# Substitutions in a minibinder against a putative ArsR family regulator

The target is a putative ArsR family regulatory protein from Betaproteobacteria.

Target sequence: MSAQSISLRMLSTQHAAEDEATDRVFIRTAELFSALATPLRLRILSAICNQGKSVNAIVEAVDSTQPNVSQHLKMLYSAGIVAKRRVGNQMVYRVRSEDVLQLCRAAYTKIETELDAPKPSGRSTQWAGPIKLPSQF

Starting binder: MRYMSSREIHRRFNRFLKRQGYSLEQRLVYVYFAGHLIRIVRGDLAAPRIAEEVMEEIREEARREAQ

Modelled complex:
Amino acid sequence: MSAQSISLRMLSTQHAAEDEATDRVFIRTAELFSALATPLRLRILSAICNQGKSVNAIVEAVDSTQPNVSQHLKMLYSAGIVAKRRVGNQMVYRVRSEDVLQLCRAAYTKIETELDAPKPSGRSTQWAGPIKLPSQF
Amino acid sequence: MRYMSSREIHRRFNRFLKRQGYSLEQRLVYVYFAGHLIRIVRGDLAAPRIAEEVMEEIREEARREAQ
């Protein structure tokens, strides 16, 4: 074992401890990006970015079916991106994470400029402020 | 010392994604998103450009591995 090999092992031990904390952040971050990698989920977030909405109101806004929208809302809720509350007999969903909205804006802009696909011309890019994410970044 | 440069964050994230089995295309997209996330969270205006530099490193590595 050379001195460099010993130093690499000591650095490996330090990196292992940092890697555990960093890996937890990376797992959460990858889950976030995976949750955002679906066009319908991005449309849902755009629809509720300024104000929470019931499932039925979201269905009307995104031109999809209630079962499909509900499934995606469950996924967004499990990922911690949206919150829900009961209002009367309805469940109302709102964006919980403002940084995710800003990230979606950046992603949406890049996708539009690269894909050049015909898109609905609703120009609602009014994402709310920063979303709180793990501070380790 | 807990601070990591934007470049180190991107490189570590790519290695993590590779260990988890993400494809080259997925890793490039996710590193791109990470650059904007770092810009938003830290106010680091250079982070997207640094992410694109790391993306090119990732592409070059993939080309070498294919040889």

All structures and changes in binding described here come from prediction, not measurement.

## Phenylalanine in place of Tyr30, histidine in place of Tyr32

How do these substitutions in the binder's second helix fare? Predicted binding is reduced relative to the start. Tyr30 lies against target Ala30 and Phe33 and hydrogen-bonds to the backbone of target Ser34, while Tyr32 meets target Lys110. Phenylalanine cannot make that bond, but the variant has no reliable pose and either substitution could be responsible.

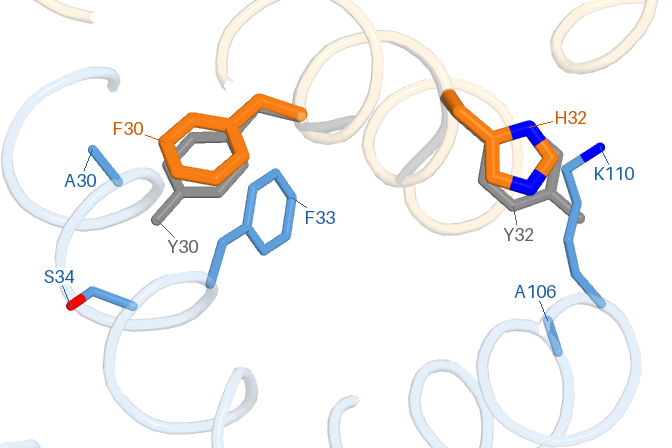
Phenylalanine and histidine (orange) in place of Tyr30 and Tyr32 (gray), overlaid on the earlier pose near target Phe33, Ser34 and Lys110 (blue). The close-ups each come from a single predicted structure, whose polar contacts are dashed; the text counts only contacts that most of the models share.

## Histidine in place of Phe16

What does a smaller, more polar ring do in the first helix? It scores far below the start. Phe16 nestles against target Asp23, Phe26 and Ile27. The variant cannot be placed with confidence, but this largely oily patch probably suits a hydrophobic ring better.

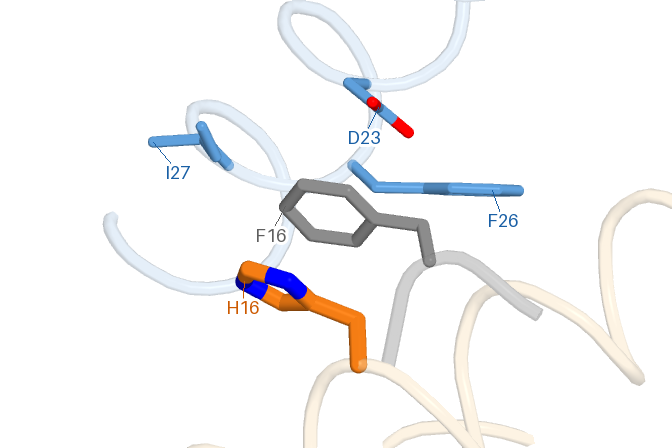
Histidine in place of Phe16, beside target Asp23, Phe26 and Ile27.

## Tryptophan in place of Arg39

Does trading charge for a large ring matter here in the second helix? The substitution is predicted to be neutral and is not kept. Arg39 only grazes target Ala106, whereas tryptophan rests on target Leu133 in a shifted pose, without evident benefit.

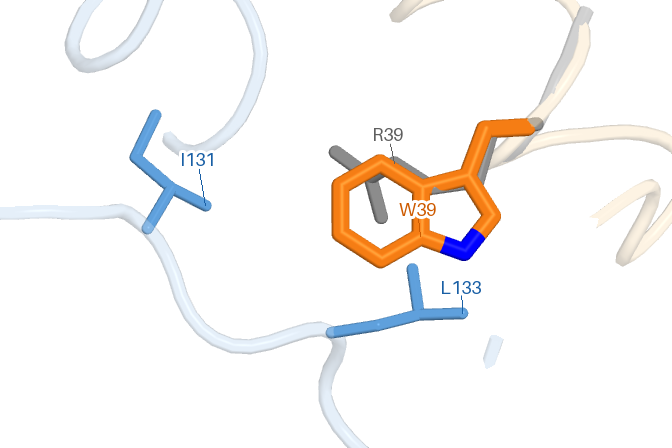
Tryptophan in place of Arg39, overlaid in the new pose near target Ile131 and Leu133.

## Leucine in place of Tyr30

What happens when this position loses its ring? The variant comes out far behind in the prediction, with no dependable pose. Leucine cannot hydrogen-bond to target Ser34 as tyrosine does, and may cover target Ala30 and Phe33 less well.

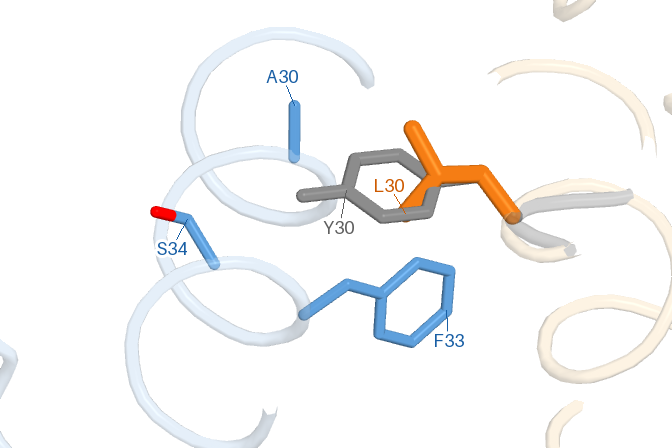
Leucine in place of Tyr30, overlaid on the earlier pose near target Ala30, Phe33 and Ser34.

## Arginine in place of Tyr32

How does a positive charge fare at the nearby tyrosine? It is predicted to be strongly deleterious. Tyr32 lies along target Lys110, so arginine plausibly trades packing for repulsion, although its own contacts are uncertain.

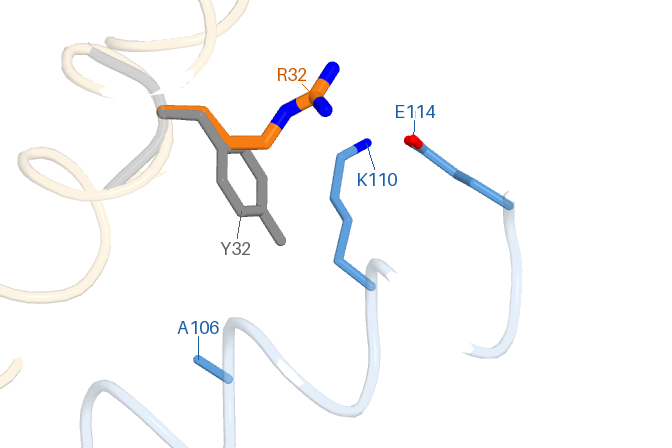
Arginine in place of Tyr32, overlaid on the earlier pose near target Ala106, Lys110 and Glu114.

## Leucine in place of Met1

What follows from changing the binder's N-terminal loop? Predicted binding is improved, and this variant becomes the running best. Met1 has no lasting contact, while leucine settles against target Val25 and Phe26, probably extending the hydrophobic interface.

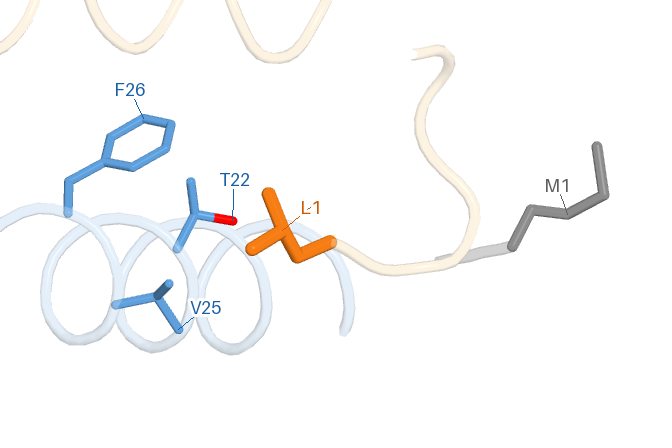
Leucine in place of Met1, overlaid in the new pose near target Thr22, Val25 and Phe26.

## Leucine in place of Phe33, methionine in place of Ala34

How do these neighbors in the binder's second helix perform? They score above the running best, and both are carried forward. Leu33 touches target Phe33 and Ala107, as the ring it replaces did. Ala34 meets only target Phe33, whereas methionine also reaches target Phe26 and Thr29. The pose moves, and binder Phe13 loses target Thr29. Redistributing bulk may improve the fit, but neither substitution can be credited alone.

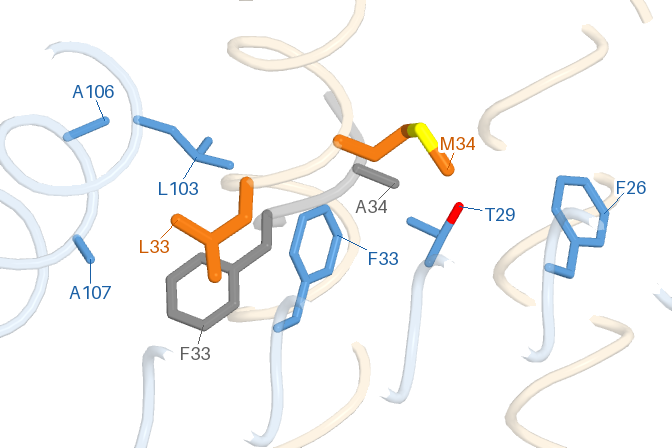
Leucine and methionine in place of binder Phe33 and Ala34, near target Phe26, Thr29, Phe33 and Ala107.

## Leucine in place of Val41

What does one more carbon do farther along that helix? Predicted binding is essentially unchanged, so valine stays. Leucine reaches target Leu133 and Phe137, where valine has no regular partner, yet the added packing brings no clear gain.

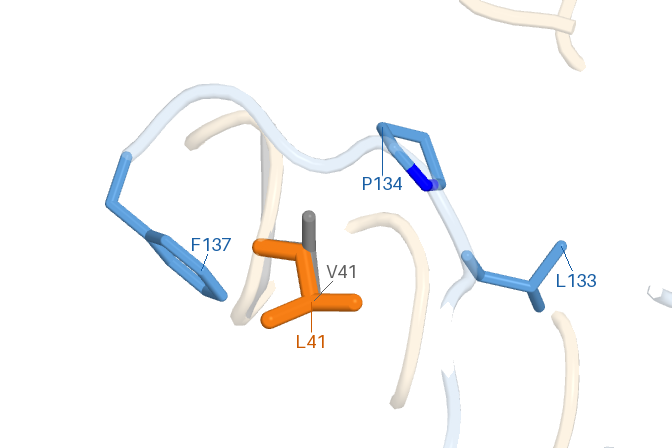
Leucine in place of Val41, overlaid in the new pose near target Leu133, Pro134 and Phe137.

## Leucine in place of Val29

What about the same exchange earlier in the helix? It comes out ahead in the prediction and joins the running best. Valine merely brushes target Lys110 and Glu114. The longer leucine packs against Lys110, presumably using the hydrocarbon part of that side chain.

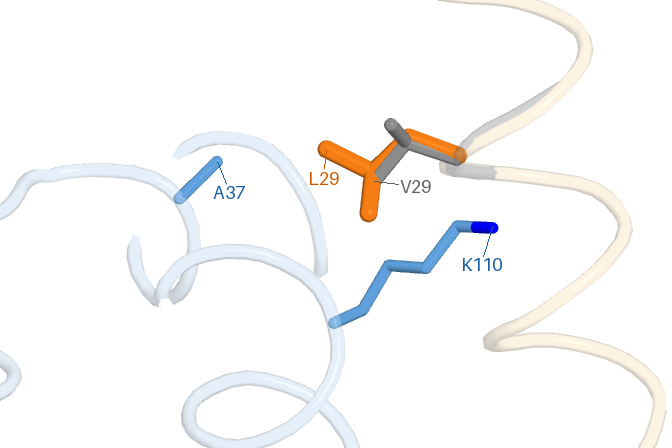
Leucine in place of Val29, overlaid in the new pose near target Ala37 and Lys110.

## Methionine in place of Ile40

How does an unbranched side chain fare at this second-helix position? It scores below the running best. Both residues contact target Asp99, Gln102 and Leu103, so the contacts do not explain the loss.

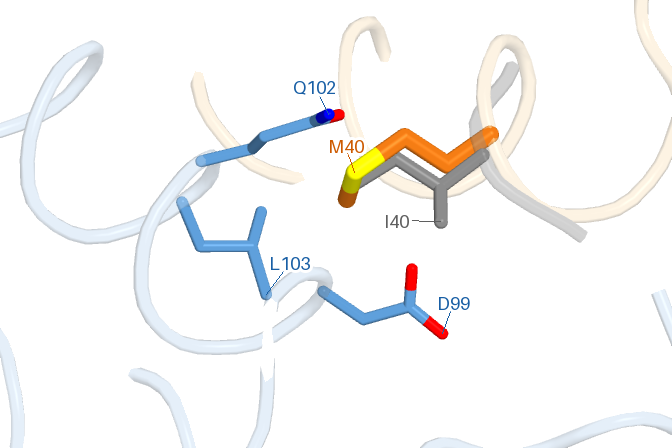
Methionine in place of Ile40, beside target Asp99, Gln102 and Leu103.

## Lysine in place of Arg19, glycine in place of Tyr30

What comes of altering the first and second helices together? Predicted binding is reduced. Lysine does not hold the salt bridge that Arg19 makes with target Asp23. Glycine scarcely reaches target Phe33, whereas tyrosine covers target Ala30, Phe33 and Ser34. The pose also shifts, and either loss could contribute.

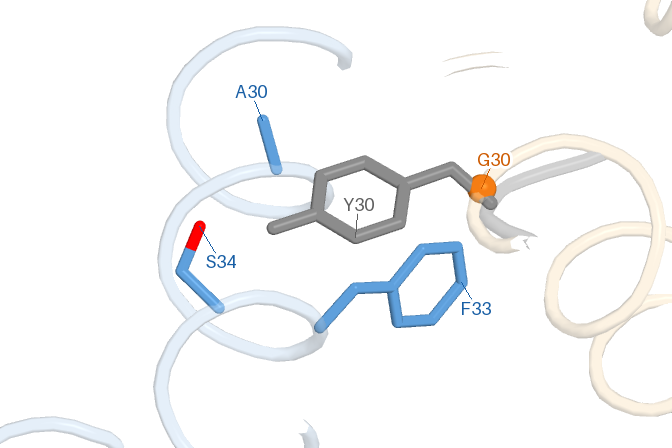
Glycine in place of Tyr30, beside target Ala30, Phe33 and Ser34.

## Valine in place of Arg12, tryptophan in place of Phe13

What if one first-helix residue shrinks while its neighbor grows? The pair scores about level with the running best and is not kept. Valine retains contact with target Phe26 but gives up the salt bridge to target Asp19. Tryptophan keeps target Phe26 and Phe33 and adds Thr29 and Ala30, while binder Met34 loses target Thr29 in the altered pose. Gains and losses may cancel.

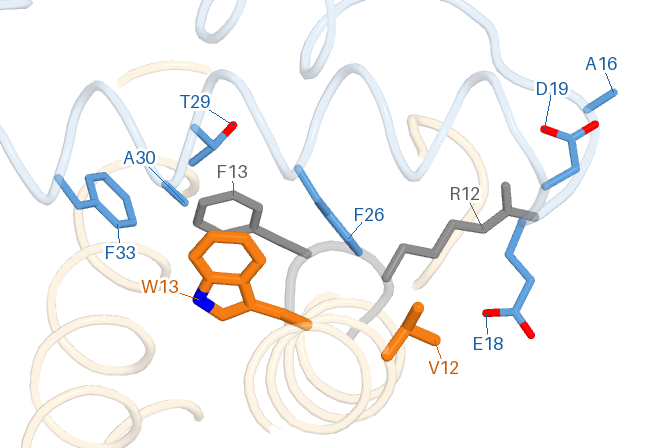
Valine and tryptophan in place of Arg12 and Phe13, near target Asp19, Phe26, Thr29 and Phe33.

## Glutamine in place of Phe13, methionine in place of Gln20

How does moving polarity along the first helix turn out? The variant falls far behind in the prediction and lacks a trustworthy pose. Phe13 sits against target Phe26 and Phe33, while Gln20 has no stable contact. Lost aromatic packing is the likelier cause, though this trial does not isolate it.

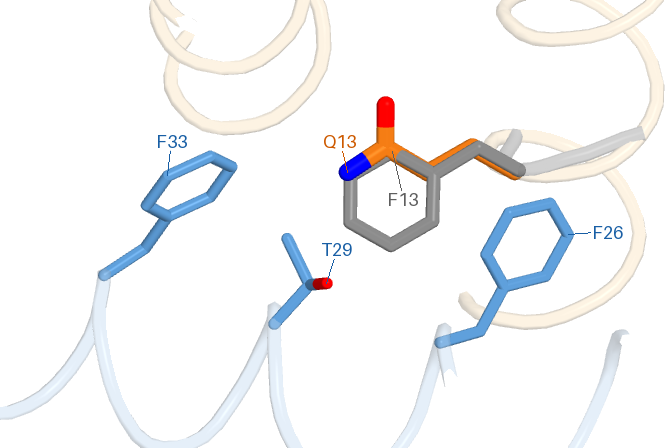
Glutamine in place of Phe13, overlaid on the earlier pose near target Phe26, Thr29 and Phe33.

## Arginine in place of Gln20

Does a charge at this first-helix position matter? It is predicted to be neutral, and glutamine stays. Arginine only skims target Ile27, suggesting that the position remains peripheral.

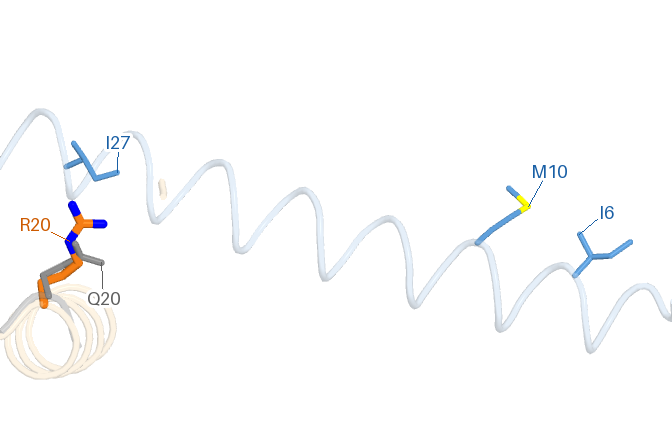
Arginine in place of Gln20, near target Ile6, Met10 and Ile27.

## Proline in place of Leu45

What does a more rigid residue do in a binder loop? Predicted binding is about the same, so leucine remains. Neither residue steadily touches the target, which may explain the tolerance.

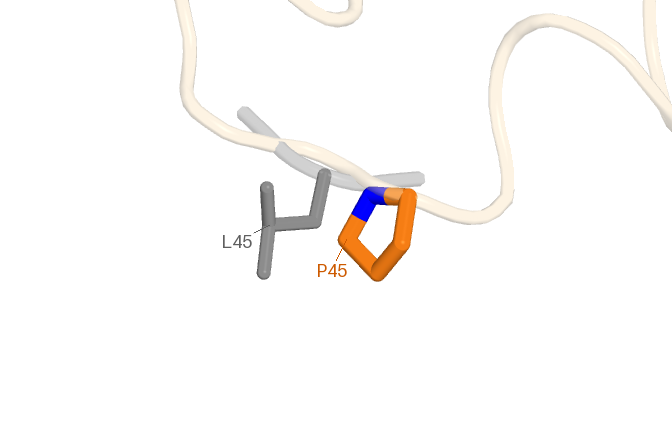
Proline in place of Leu45, with no target residue close enough to draw.

## Tyrosine in place of Leu37

How does an extra ring fare in the second helix? It comes out roughly even in the prediction and is not adopted. Both side chains lean on target Phe33, which apparently accepts either.

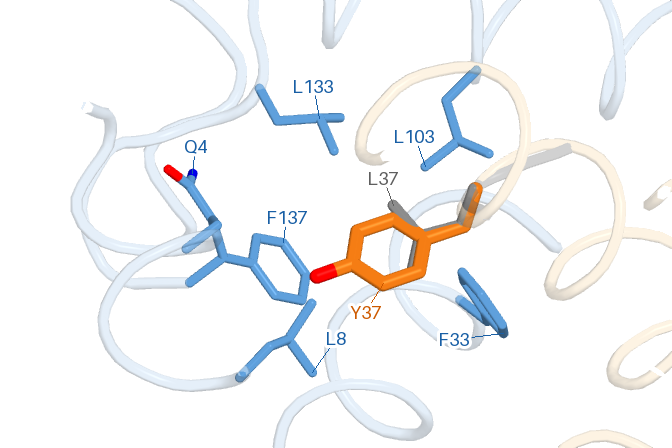
Tyrosine in place of Leu37, overlaid in the new pose near target Phe33, Leu103 and Phe137.

## Glycine in place of Met34

What happens when this second-helix side chain is removed? Predicted binding is nearly unchanged, and methionine is retained. Packing against target Phe26, Thr29 and Phe33 dwindles to a faint touch on Phe33. As the pose adjusts, binder Leu1 exchanges target Val25 for Thr22, and binder Leu37 gains target Leu103. These contacts may compensate, making Met34 appear dispensable.

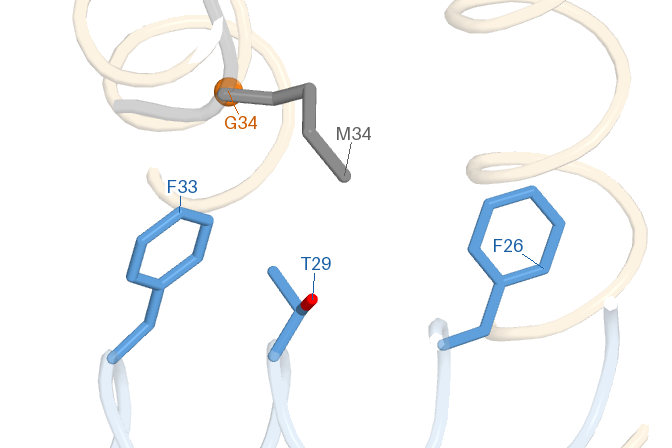
Glycine in place of Met34, beside target Phe26, Thr29 and Phe33.

## Glutamate in place of Arg15, leucine in place of Val41

What if a first-helix charge reversal accompanies the larger residue at binder position 41? The combination is predicted to be neutral and is not kept. Neither Arg15 nor glutamate engages the target consistently. Leucine, unlike valine, meets target Phe137, again with no apparent reward.

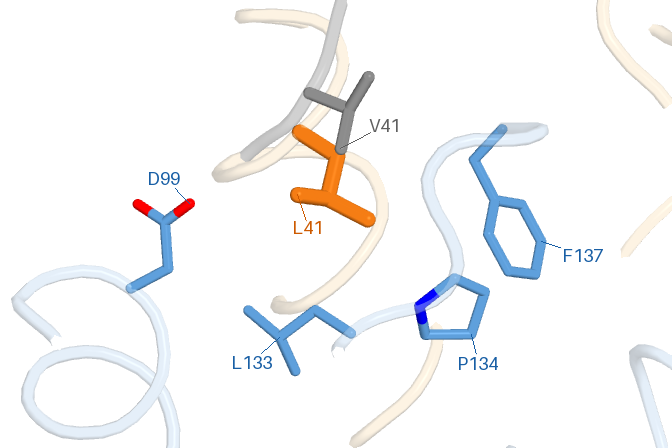
Leucine in place of Val41, near target Asp99, Leu133 and Phe137.

## Leucine in place of Met1, Val29 and Phe33, methionine in place of Ala34

The overall best binder carries these substitutions. It scores far above the start, and its interface is predicted with confidence.

Final binder: LRYMSSREIHRRFNRFLKRQGYSLEQRLLYVYLMGHLIRIVRGDLAAPRIAEEVMEEIREEARREAQ

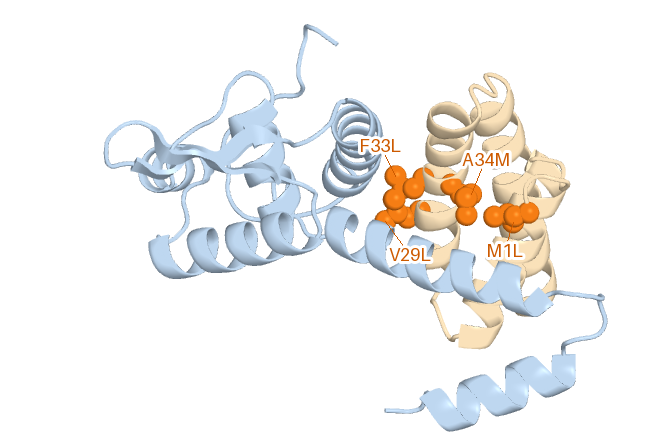
The final complex, with the target pale blue, the binder pale orange and side chains that differ from the start as orange spheres.

The predictions favor a binder whose first two helices cover target Phe26 and Phe33 with hydrophobic side chains. Single substitutions give the strongest support to the aromatic binder residues Phe16, Tyr30 and Tyr32, and paired trials suggest a large ring at position 13 too. Leucine is favored at binder position 1, beside target Val25, and at 29, beside target Lys110, while isoleucine is preferred to methionine at 40. Binder Leu33 and Met34 are favored as a pair, although position 34 tolerates glycine. Binder Arg12 and Arg19 form salt bridges with target Asp19 and Asp23, but their separate value is untested.

The predictions argue against histidine at binder position 16, loss of the ring at 30 and probably at 13, and arginine at 32, facing target Lys110. Extra packing toward target Leu133 and Phe137 brings no computed advantage.